Designing a nanobody against a glutaredoxin

The target is glutaredoxin from Desulfuromonas thiophila.

Target sequence: MPEIHFYFSPLCPRCRGARRELERLRQQRPDLTIEEINVLRQPLRSWRAGIRLIPALQAGAQHLSGLWLNPAQLQAFLDRLDADNDRLD

Starting nanobody, numbered sequentially along the chain: QVQLQESGGGLVQPGGSLRLSCAASGSISIFTVVGWYRQAPGKQRELVAAIASGGDTDYADSVKGRFTISRDNAKNTVYLQMNSLKPEDTAVYYCTANHFLRGNTYWGQGTQVTVSS

In silico complex, binder last:
Amino acid sequence: MPEIHFYFSPLCPRCRGARRELERLRQQRPDLTIEEINVLRQPLRSWRAGIRLIPALQAGAQHLSGLWLNPAQLQAFLDRLDADNDRLD
Amino acid sequence: QVQLQESGGGLVQPGGSLRLSCAASGSISIFTVVGWYRQAPGKQRELVAAIASGGDTDYADSVKGRFTISRDNAKNTVYLQMNSLKPEDTAVYYCTANHFLRGNTYWGQGTQVTVSS
């Protein structure tokens, strides 16, 4: 499983909800590794990763971003990661 | 709505210098990242240089030490100083800017740089 990168800003109210959902997922999936990346502190790292809108998640080849990241989108993202990981065998 | 316009391209001999300018129709201080990409014929568009709102810069390995990005927020302009130009630098150079909270990415129309004898 690749590390999940969560891109956020302290100035982003929408990011609070996404963080809450990620913490819930971490409790359900202890195999997940999540790094939080503040785009104001690391804007060029975020840009090189292809991030253009926060909140955003990136892991391996998978990306998810949007104004509101809901539980269904997060689960679909995890399902894509699991599918990619199975193909790597 | 922000428009970006590049200028300063042209034909130059190997080893020569050019300074590209990117003028914005609005304030560039609102963008978290502004930068330059280039695309040579038959190649993918690639990052050349980027500058963050806090002043940090990043460069492609192929241009490090030769190119310098800078910004002047008062003039709403981003610059790319290109020194020690090589034929491999021949491309259309595009200015870009992004605001992570709003997700808007703006691109200019491009300016041609040709490095040839």
């Amino acid at each position: 499983m690749p590390e999940i990168h969560f891109y956020f800003s302290p100035l982003c109210p929408r990011c609070r909800g996404a963080r809450r959902e990620l913490e819930r997922l971490r409790q359900q999936r202890p195999d997940l590794t999540i790094e939080e990346i503040n785009v104001l502190r690391q804007p060029l790292r975020s840009w090189r990763a292809g991030i253009r809108l926060i909140p955003a998640l990136q892991a391996g080849a998978q990306h998810l971003s949007g104004l509101w990241l809901n539980p269904a989108q997060l689960q679909a993202f995890l399902d894509r990661l699991d599918a990619d990981n199975d193909r790597l065998d | 709505q922000v428009q970006l316009q590049e200028s300063g391209g042209g034909l130059v001999q190997p080893g020569g210098s050019l300074r590209l300018s990117c003028a914005a129709s609005g304030s560039i201080s609102i963008f978290t990242v502004v930068g330059w990409y280039r695309q040579a014929p038959g190649k993918q568009r690639e990052l050349v240089a980027a500058i963050a709102s806090g002043g940090d810069t990043d460069y492609a390995d192929s241009v490090k030490g030769r190119f310098t990005i800078s910004r002047d927020n008062a003039k709403n302009t981003v610059y790319l100083q290109m020194n020690s130009l090589k034929p491999e630098d021949t491309a259309v150079y595009y200015c870009t800017a992004n605001h992570f909270l709003r997700g808007n990415t703006y691109w200019g129309q491009g300016t041609q740089v040709t490095v040839s004898s």

All structures here are computed models, and every binding outcome is a prediction drawn from them rather than a measurement.

Q: The nanobody's Tyr59 grazes target Arg48, while its Asn98 rests against target Trp47 and Arg52 and hydrogen-bonds to the Arg52 backbone. What does Tyr59→Gln + Asn98→Tyr do?

A: This step comes out behind in the prediction, so the starting design remains the parent, the best design so far. The variant cannot be placed reliably on the target. Tyrosine may be too large to reproduce the asparagine's hydrogen bond, though either change could be responsible.

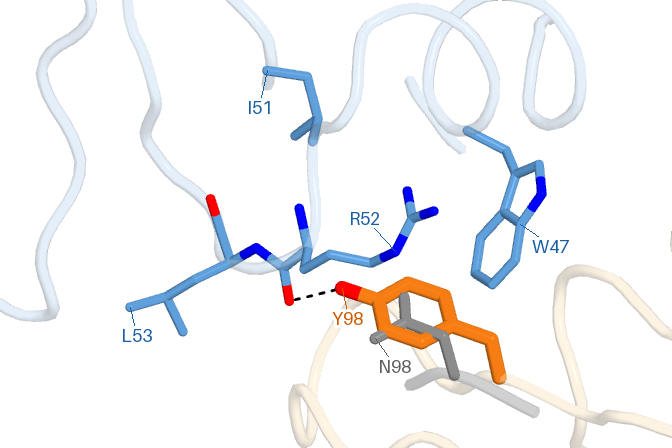
Asn98→Tyr near target Trp47 and Arg52, with the old side chain gray, the new one orange and target residues blue. The close-ups each come from a single predicted structure, whose polar contacts are dashed; only those that persist from model to model count as bonds in the text.

Q: The binder's Ala52 meets target Pro43 and Leu44. Its Phe100, in CDR3, nestles among target Val39, Pro43, Ser46, Ile51, Arg52 and Ile54, bonding backbone to backbone with Ile54. How does Ala52→Trp + Phe100→Lys fare?

A: It is predicted to be very harmful, and no dependable binding arrangement emerges. A charge in a largely nonpolar pocket and a bulky ring in place of a methyl group are both plausible causes.

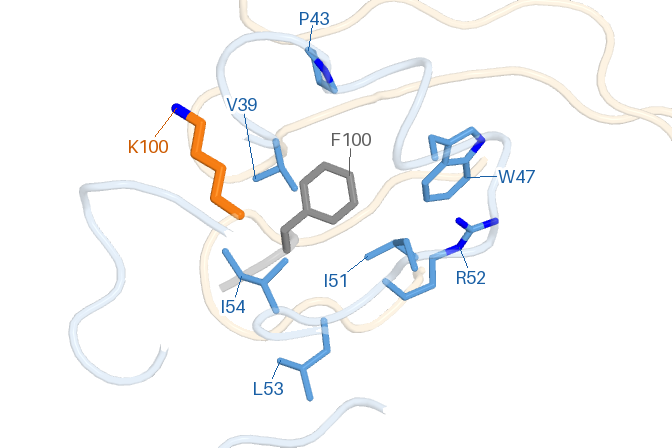
Phe100→Lys, overlaid on the parent's pose, among target Val39, Pro43, Ile51 and Ile54.

Q: In CDR1, Val33 touches Pro43, Leu44 and Trp47 on a target helix, while Gly103 in CDR3 skims target Arg52 and Leu53. What about Val33→Ile + Gly103→Glu?

A: The pair comes out ahead in the prediction and becomes the parent. Ile33 keeps the same partners, and Glu103 lies against target Leu53. Elsewhere, binder Asp58 gains contact with target Leu44, and binder Phe100 loses target Pro43. Fuller packing by either larger side chain may explain the gain.

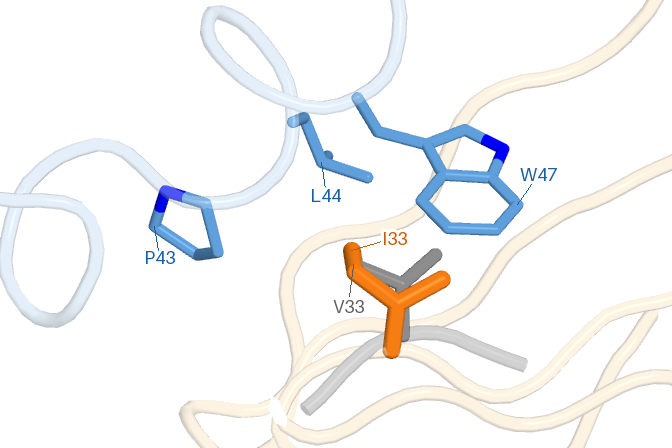
Val33→Ile against target Pro43, Leu44 and Trp47.

Q: In CDR3, His99 has no lasting target contact, while Leu101 touches target Cys12 and Ile54 and hydrogen-bonds through its backbone to target Arg14. What follows from His99→Asp + Leu101→Phe?

A: The step is predicted to be helpful, and both changes are carried forward. Phe101 keeps the leucine's contacts and adds target Ser9 and Leu11, while binder Phe100 regains target Pro43. The broad ring probably covers these target loops better. Asp99 finds no steady partner, but an indirect contribution is possible.

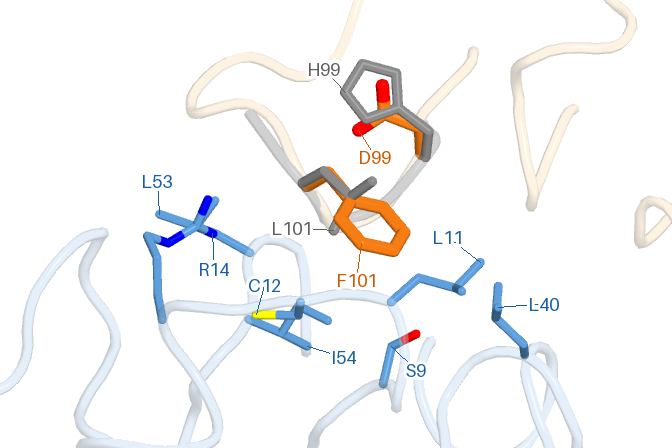
Leu101→Phe and His99→Asp, with target Ser9, Leu11, Cys12, Arg14 and Ile54.

Q: Thr57 in CDR2 only brushes target Leu44, and binder Phe101 covers target Ser9, Leu11, Cys12 and Ile54. How does Thr57→Trp + Phe101→Tyr compare?

A: In the prediction it falls behind the parent. Trp57 stays at the margin, and Tyr101 hydrogen-bonds to target Ser9 but gives up Leu11. The polar bond may not repay the lost hydrophobic contact.

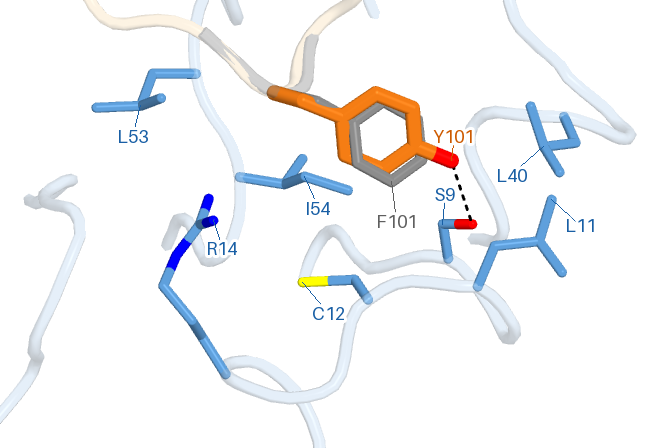
Phe101→Tyr beside target Ser9, Leu11 and Cys12.

Q: The binder's Ile33 sits on the target helix, Thr57 at its edge, and Phe101 on the loop around target Leu11. What comes of Ile33→Val + Thr57→His + Phe101→Met?

A: Together they are predicted to be harmful. Val33 and His57 touch what their predecessors did, but Met101 loses target Ser9 and Leu11, and binder Asp58 leaves target Leu44. A flexible chain seems a poor substitute for the flat ring, although that change is not isolated.

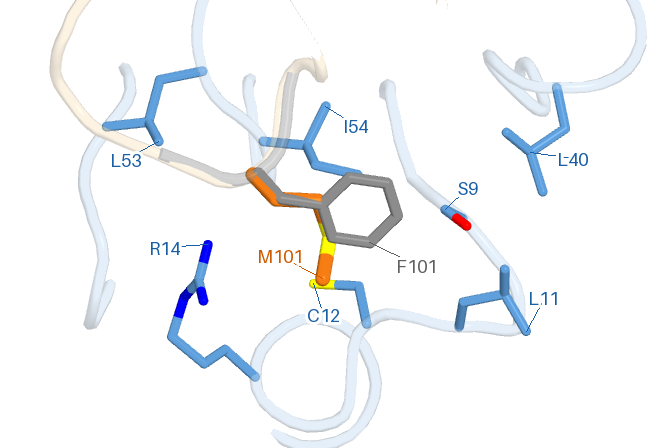
Phe101→Met with target Ser9, Leu11, Cys12 and Ile54.

Q: With binder Ile33 against target Pro43, Leu44 and Trp47, and binder Thr57 just reaching Leu44, what does Ile33→Tyr + Thr57→Ile do?

A: It comes out far behind in the prediction, with no trustworthy placement on the target. The likeliest reading is that tyrosine overfills a space that accepts valine or isoleucine.

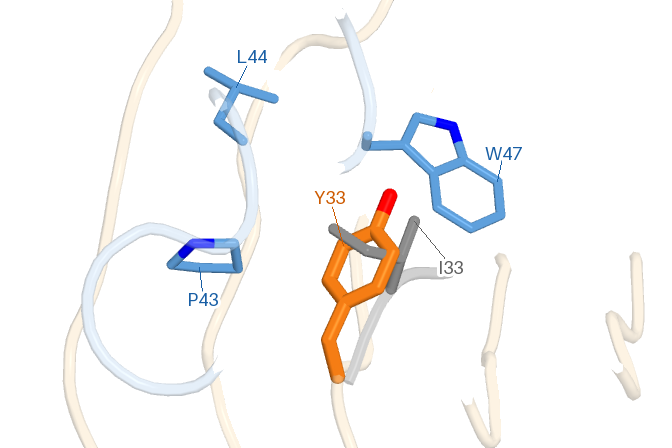
Ile33→Tyr facing target Pro43, Leu44 and Trp47.

Q: Asp58 in CDR2 touches target Leu44 and forms a salt bridge with target Arg48, while binder Asn98 engages target Trp47 and the Arg52 backbone. What about Asp58→Tyr + Asn98→Arg?

A: This is predicted to be very harmful, and the modeled complex is too uncertain to read. Removing a negative charge and adding a positive one probably suits this arginine-bearing surface poorly.

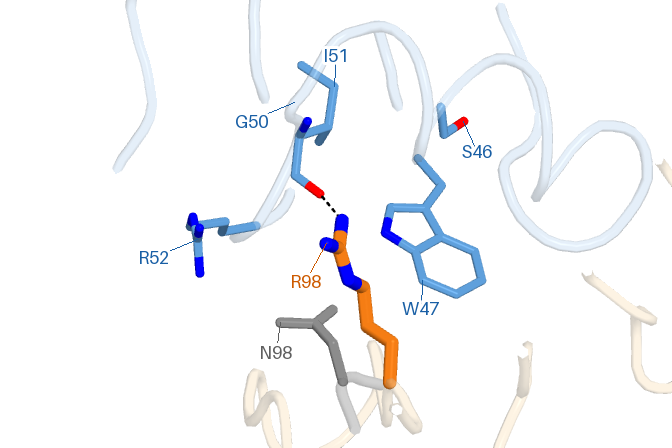
Asn98→Arg near target Ser46, Trp47 and Arg52.

Q: In the parent, Ile33 lies on the target helix, Tyr59 has no steady partner, and Glu103 now rests on target Leu67. How does Ile33→Val + Tyr59→Ile + Glu103→Gly fare?

A: It comes out behind in the prediction. Val33 keeps the helix contacts, Ile59 has no steady partner either, and Gly103 loses Leu67. Binder Asp58 leaves target Leu44, while binder Thr96 and Phe101 gain target Trp47 and Leu40, respectively. These mixed shifts do not clearly explain the result.

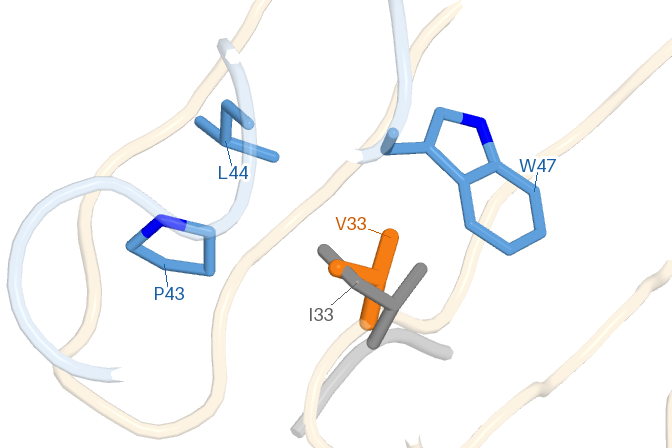
Ile33→Val beside target Pro43, Leu44 and Trp47.

Q: Binder Ile33 meets target Pro43, Leu44 and Trp47, and binder Phe101 spans target Ser9, Leu11, Cys12 and Ile54. What happens with Ile33→Val + Phe101→Leu?

A: Restoring these starting residues is predicted to be harmful. Val33 holds the same partners, but Leu101 misses target Ser9 and Leu11, and binder Asp58 again loses target Leu44. The pattern resembles the methionine variant and suggests that the ring's reach matters.

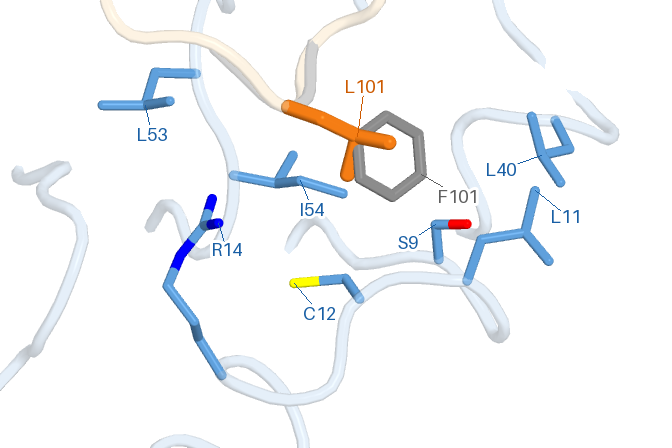
Phe101→Leu near target Ser9, Leu11, Cys12 and Ile54.

Q: Thr32 in CDR1 touches target Pro43, neighboring Ile33 lies on the same helix, and binder Glu103 meets target Leu67. What does Thr32→His + Ile33→Val + Glu103→Gly do?

A: It comes out ahead in the prediction and is the new parent. His32 contacts target Leu40 instead of Pro43, Val33 keeps its partners, and Gly103 only skims the target. Binder Thr96 gains target Trp47, and Phe101 gains target Leu40. The same two reversions fall behind when paired with Tyr59→Ile, so histidine's reach to Leu40 is a plausible source of the gain, though it is not tested alone.

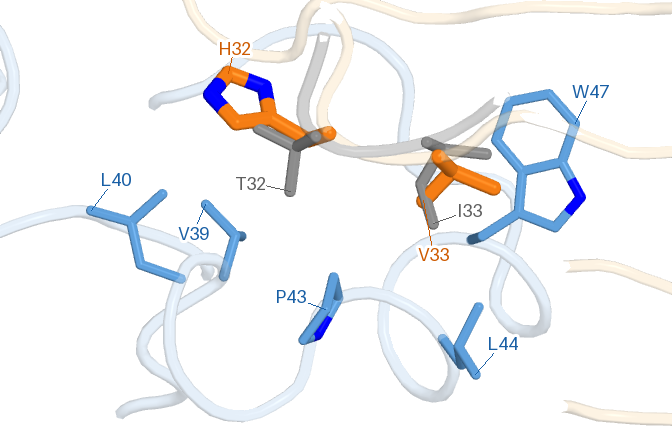
Ile33→Val and Thr32→His, with target Leu40, Pro43, Leu44 and Trp47.

Q: Binder Phe100 fills the pocket between target Val39, Pro43, Ile51 and Ile54, while Gly103 hardly reaches the target. What about Phe100→Leu + Gly103→Ser?

A: The prediction puts it far behind, and the binder finds no convincing position. Leucine is hydrophobic but may be too small for the pocket, and losing glycine could also restrict the loop's shape.

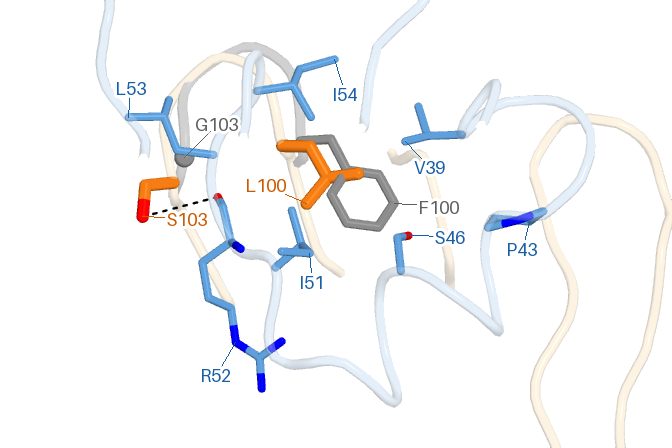
Phe100→Leu and Gly103→Ser, with target Val39, Ile51, Arg52 and Ile54.

Q: The binder's Asp58 pairs with the charge of target Arg48, and its Arg102 grazes target Leu53. How does Asp58→Ser + Arg102→Lys compare?

A: The step is predicted to be harmful. Ser58 hydrogen-bonds to Arg48 and touches target Leu44, binder Leu47 also meets Arg48, and Lys102 stays peripheral. A neutral hydrogen bond probably does not make up for the salt bridge.

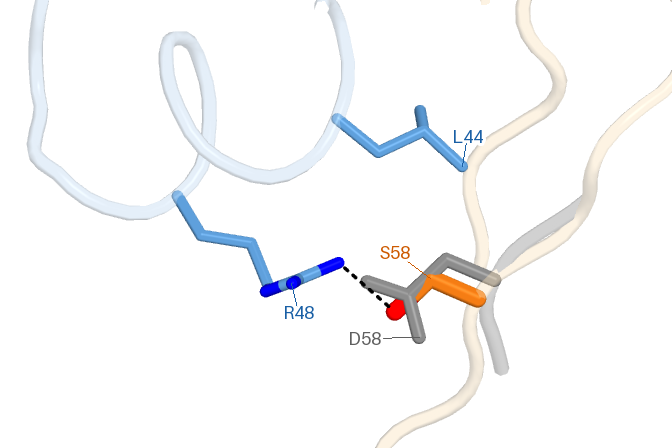
Asp58→Ser beside target Leu44 and Arg48.

Q: Ala52 in CDR2 sits against target Pro43 and Leu44, and binder Phe100 occupies the pocket beside target Ile51. What comes of Ala52→Ile + Phe100→Glu?

A: It lands far behind in the prediction, without a reliable complex. Burying a carboxylate among nonpolar side chains is likely costly, and isoleucine may crowd the helix.

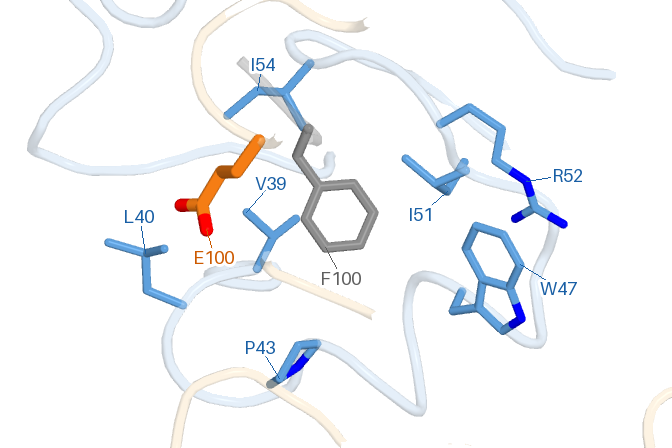
Phe100→Glu, overlaid on the parent's pose, among target Val39, Pro43, Ile51 and Ile54.

Q: In CDR3, Thr96 and Asn98 both touch target Trp47, and Asn98 and Phe100 both meet target Arg52. What does Thr96→Tyr + Asn98→Tyr + Phe100→Val do?

A: The combination is predicted to be very harmful, and its contacts cannot be assigned with confidence. It plausibly adds too much bulk around Trp47 while leaving the neighboring pocket underfilled.

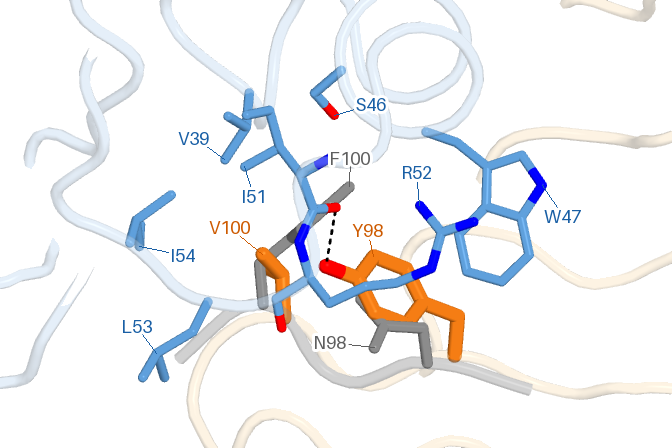
Phe100→Val and Asn98→Tyr, with target Val39, Trp47, Arg52 and Ile54.

Q: Binder Val33 contacts target Pro43, Leu44 and Trp47, and the pocket around binder Phe100 includes target Pro43, Ser46 and Ile51. How does Val33→Ile + Phe100→Leu fare?

A: It comes out far behind in the prediction. Leu100 keeps target Val39, Arg52 and Ile54, including the backbone bond, but loses Pro43, Ser46 and Ile51. Binder Ile33 and Ala52 lose target Leu44, and Phe101 loses target Leu40. Since earlier parents carry Ile33, incomplete filling of the pocket is the likelier cause.

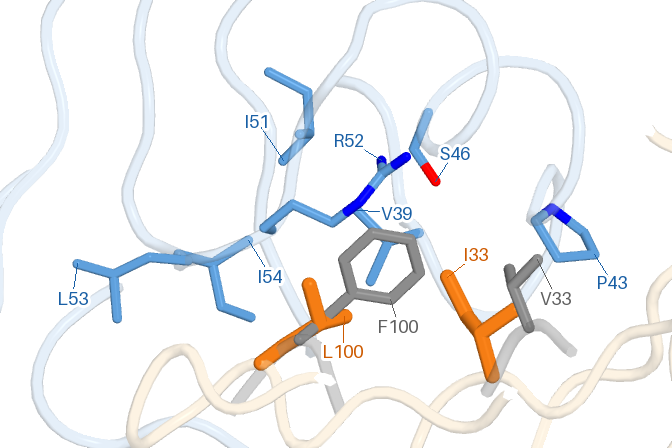
Phe100→Leu and Val33→Ile, with target Val39, Pro43, Ser46 and Ile51.

Q: Binder Phe100 lies between target Val39 and Ile51, while Thr105, further along CDR3, lightly touches target Trp47 and Arg52. What about Phe100→Ser + Thr105→Ser?

A: This is predicted to be very harmful, leaving the binder's placement uncertain. A small polar serine at position 100 would presumably leave most of the hydrophobic pocket empty.

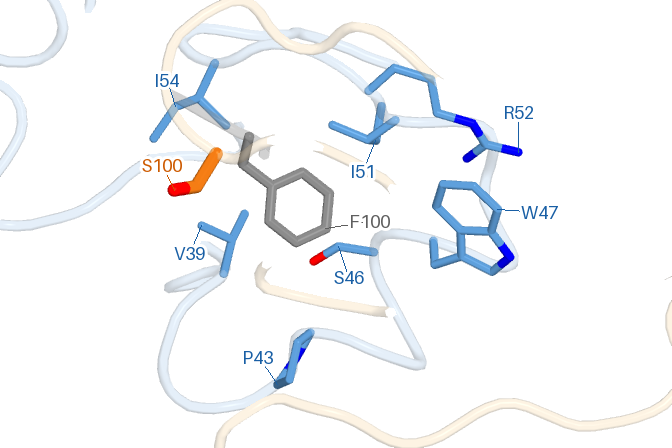
Phe100→Ser, overlaid on the parent's pose, among target Val39, Pro43, Ile51 and Ile54.

Q: The binder's Asp58 bridges to target Arg48, its Phe101 covers target Ser9, Leu11, Leu40 and Ile54, and its Thr105 brushes target Trp47 and Arg52. What follows from Asp58→Ser + Phe101→Val + Thr105→Gln?

A: The variant comes out far behind in the prediction. Ser58 offers Arg48 only a hydrogen bond, Val101 retains only its backbone bond to target Arg14, and Gln105 remains marginal. Losing the ring's packing probably compounds the loss of the salt bridge.

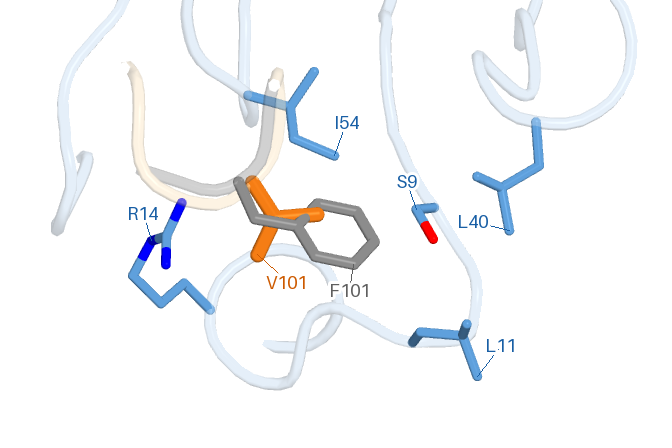
Phe101→Val near target Ser9, Leu11, Arg14, Leu40 and Ile54.

Q: With binder Phe101 spread over those same target loops and binder Thr105 just reaching target Trp47 and Arg52, what does Phe101→Leu + Thr105→Asp do?

A: It is predicted to be harmful, and the parent stays. Asp105 forms a salt bridge with target Arg52, while Leu101 trades target Ser9, Leu11 and Leu40 for Cys12. Target Trp47 gains contact with binder Leu47 and Ala50 but loses its hydrogen bond to binder Tyr37. The new charge pair apparently does not offset these losses.

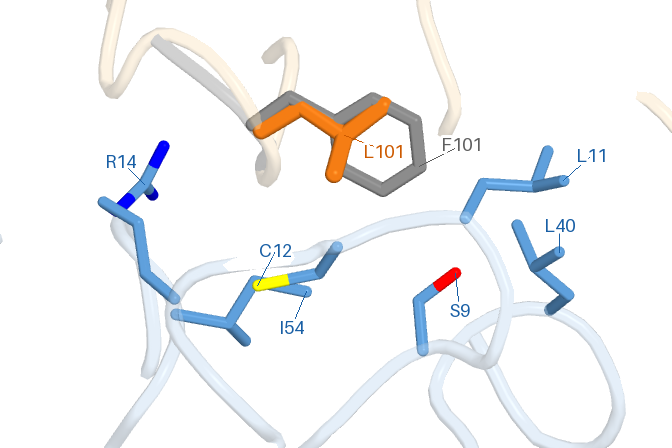
Phe101→Leu with target Ser9, Leu11, Cys12, Leu40 and Ile54.

The best design overall carries Thr32→His + His99→Asp + Leu101→Phe. It comes out far ahead of the start in the prediction, with a confidently modeled interface.

Its sequence: QVQLQESGGGLVQPGGSLRLSCAASGSISIFHVVGWYRQAPGKQRELVAAIASGGDTDYADSVKGRFTISRDNAKNTVYLQMNSLKPEDTAVYYCTANDFFRGNTYWGQGTQVTVSS

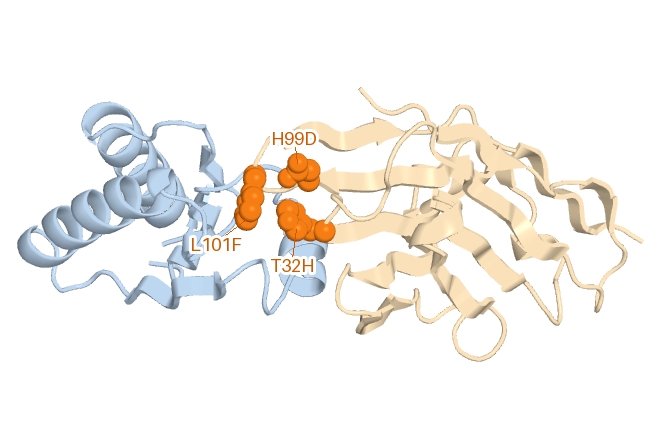
The whole final complex, with the target pale blue, the binder pale orange and side chains that differ from the start as orange spheres.

For this target, the predictions favor adjacent phenylalanines in the binder's CDR3. Phe100 fills the pocket lined by target Val39, Pro43, Ile51 and Ile54, and Phe101 covers target Ser9, Leu11 and Leu40, each anchored by a backbone hydrogen bond. Every step replacing Phe100 falls far behind, and those replacing Phe101 with tyrosine, methionine, leucine or valine also trail, though always alongside other changes.

Along the target helix, the predictions favor compact binder residues: valine or isoleucine at 33, alanine at 52, threonine at 96 and asparagine at 98, with framework Tyr37 hydrogen-bonding to target Trp47. They also favor an acidic residue at binder position 58 opposite target Arg48, and probably histidine at 32 beside target Leu40. They argue against shrinking or charging the side chain at 100, crowding the helix with large rings, and trading the salt bridge or aromatic packing for a new polar contact.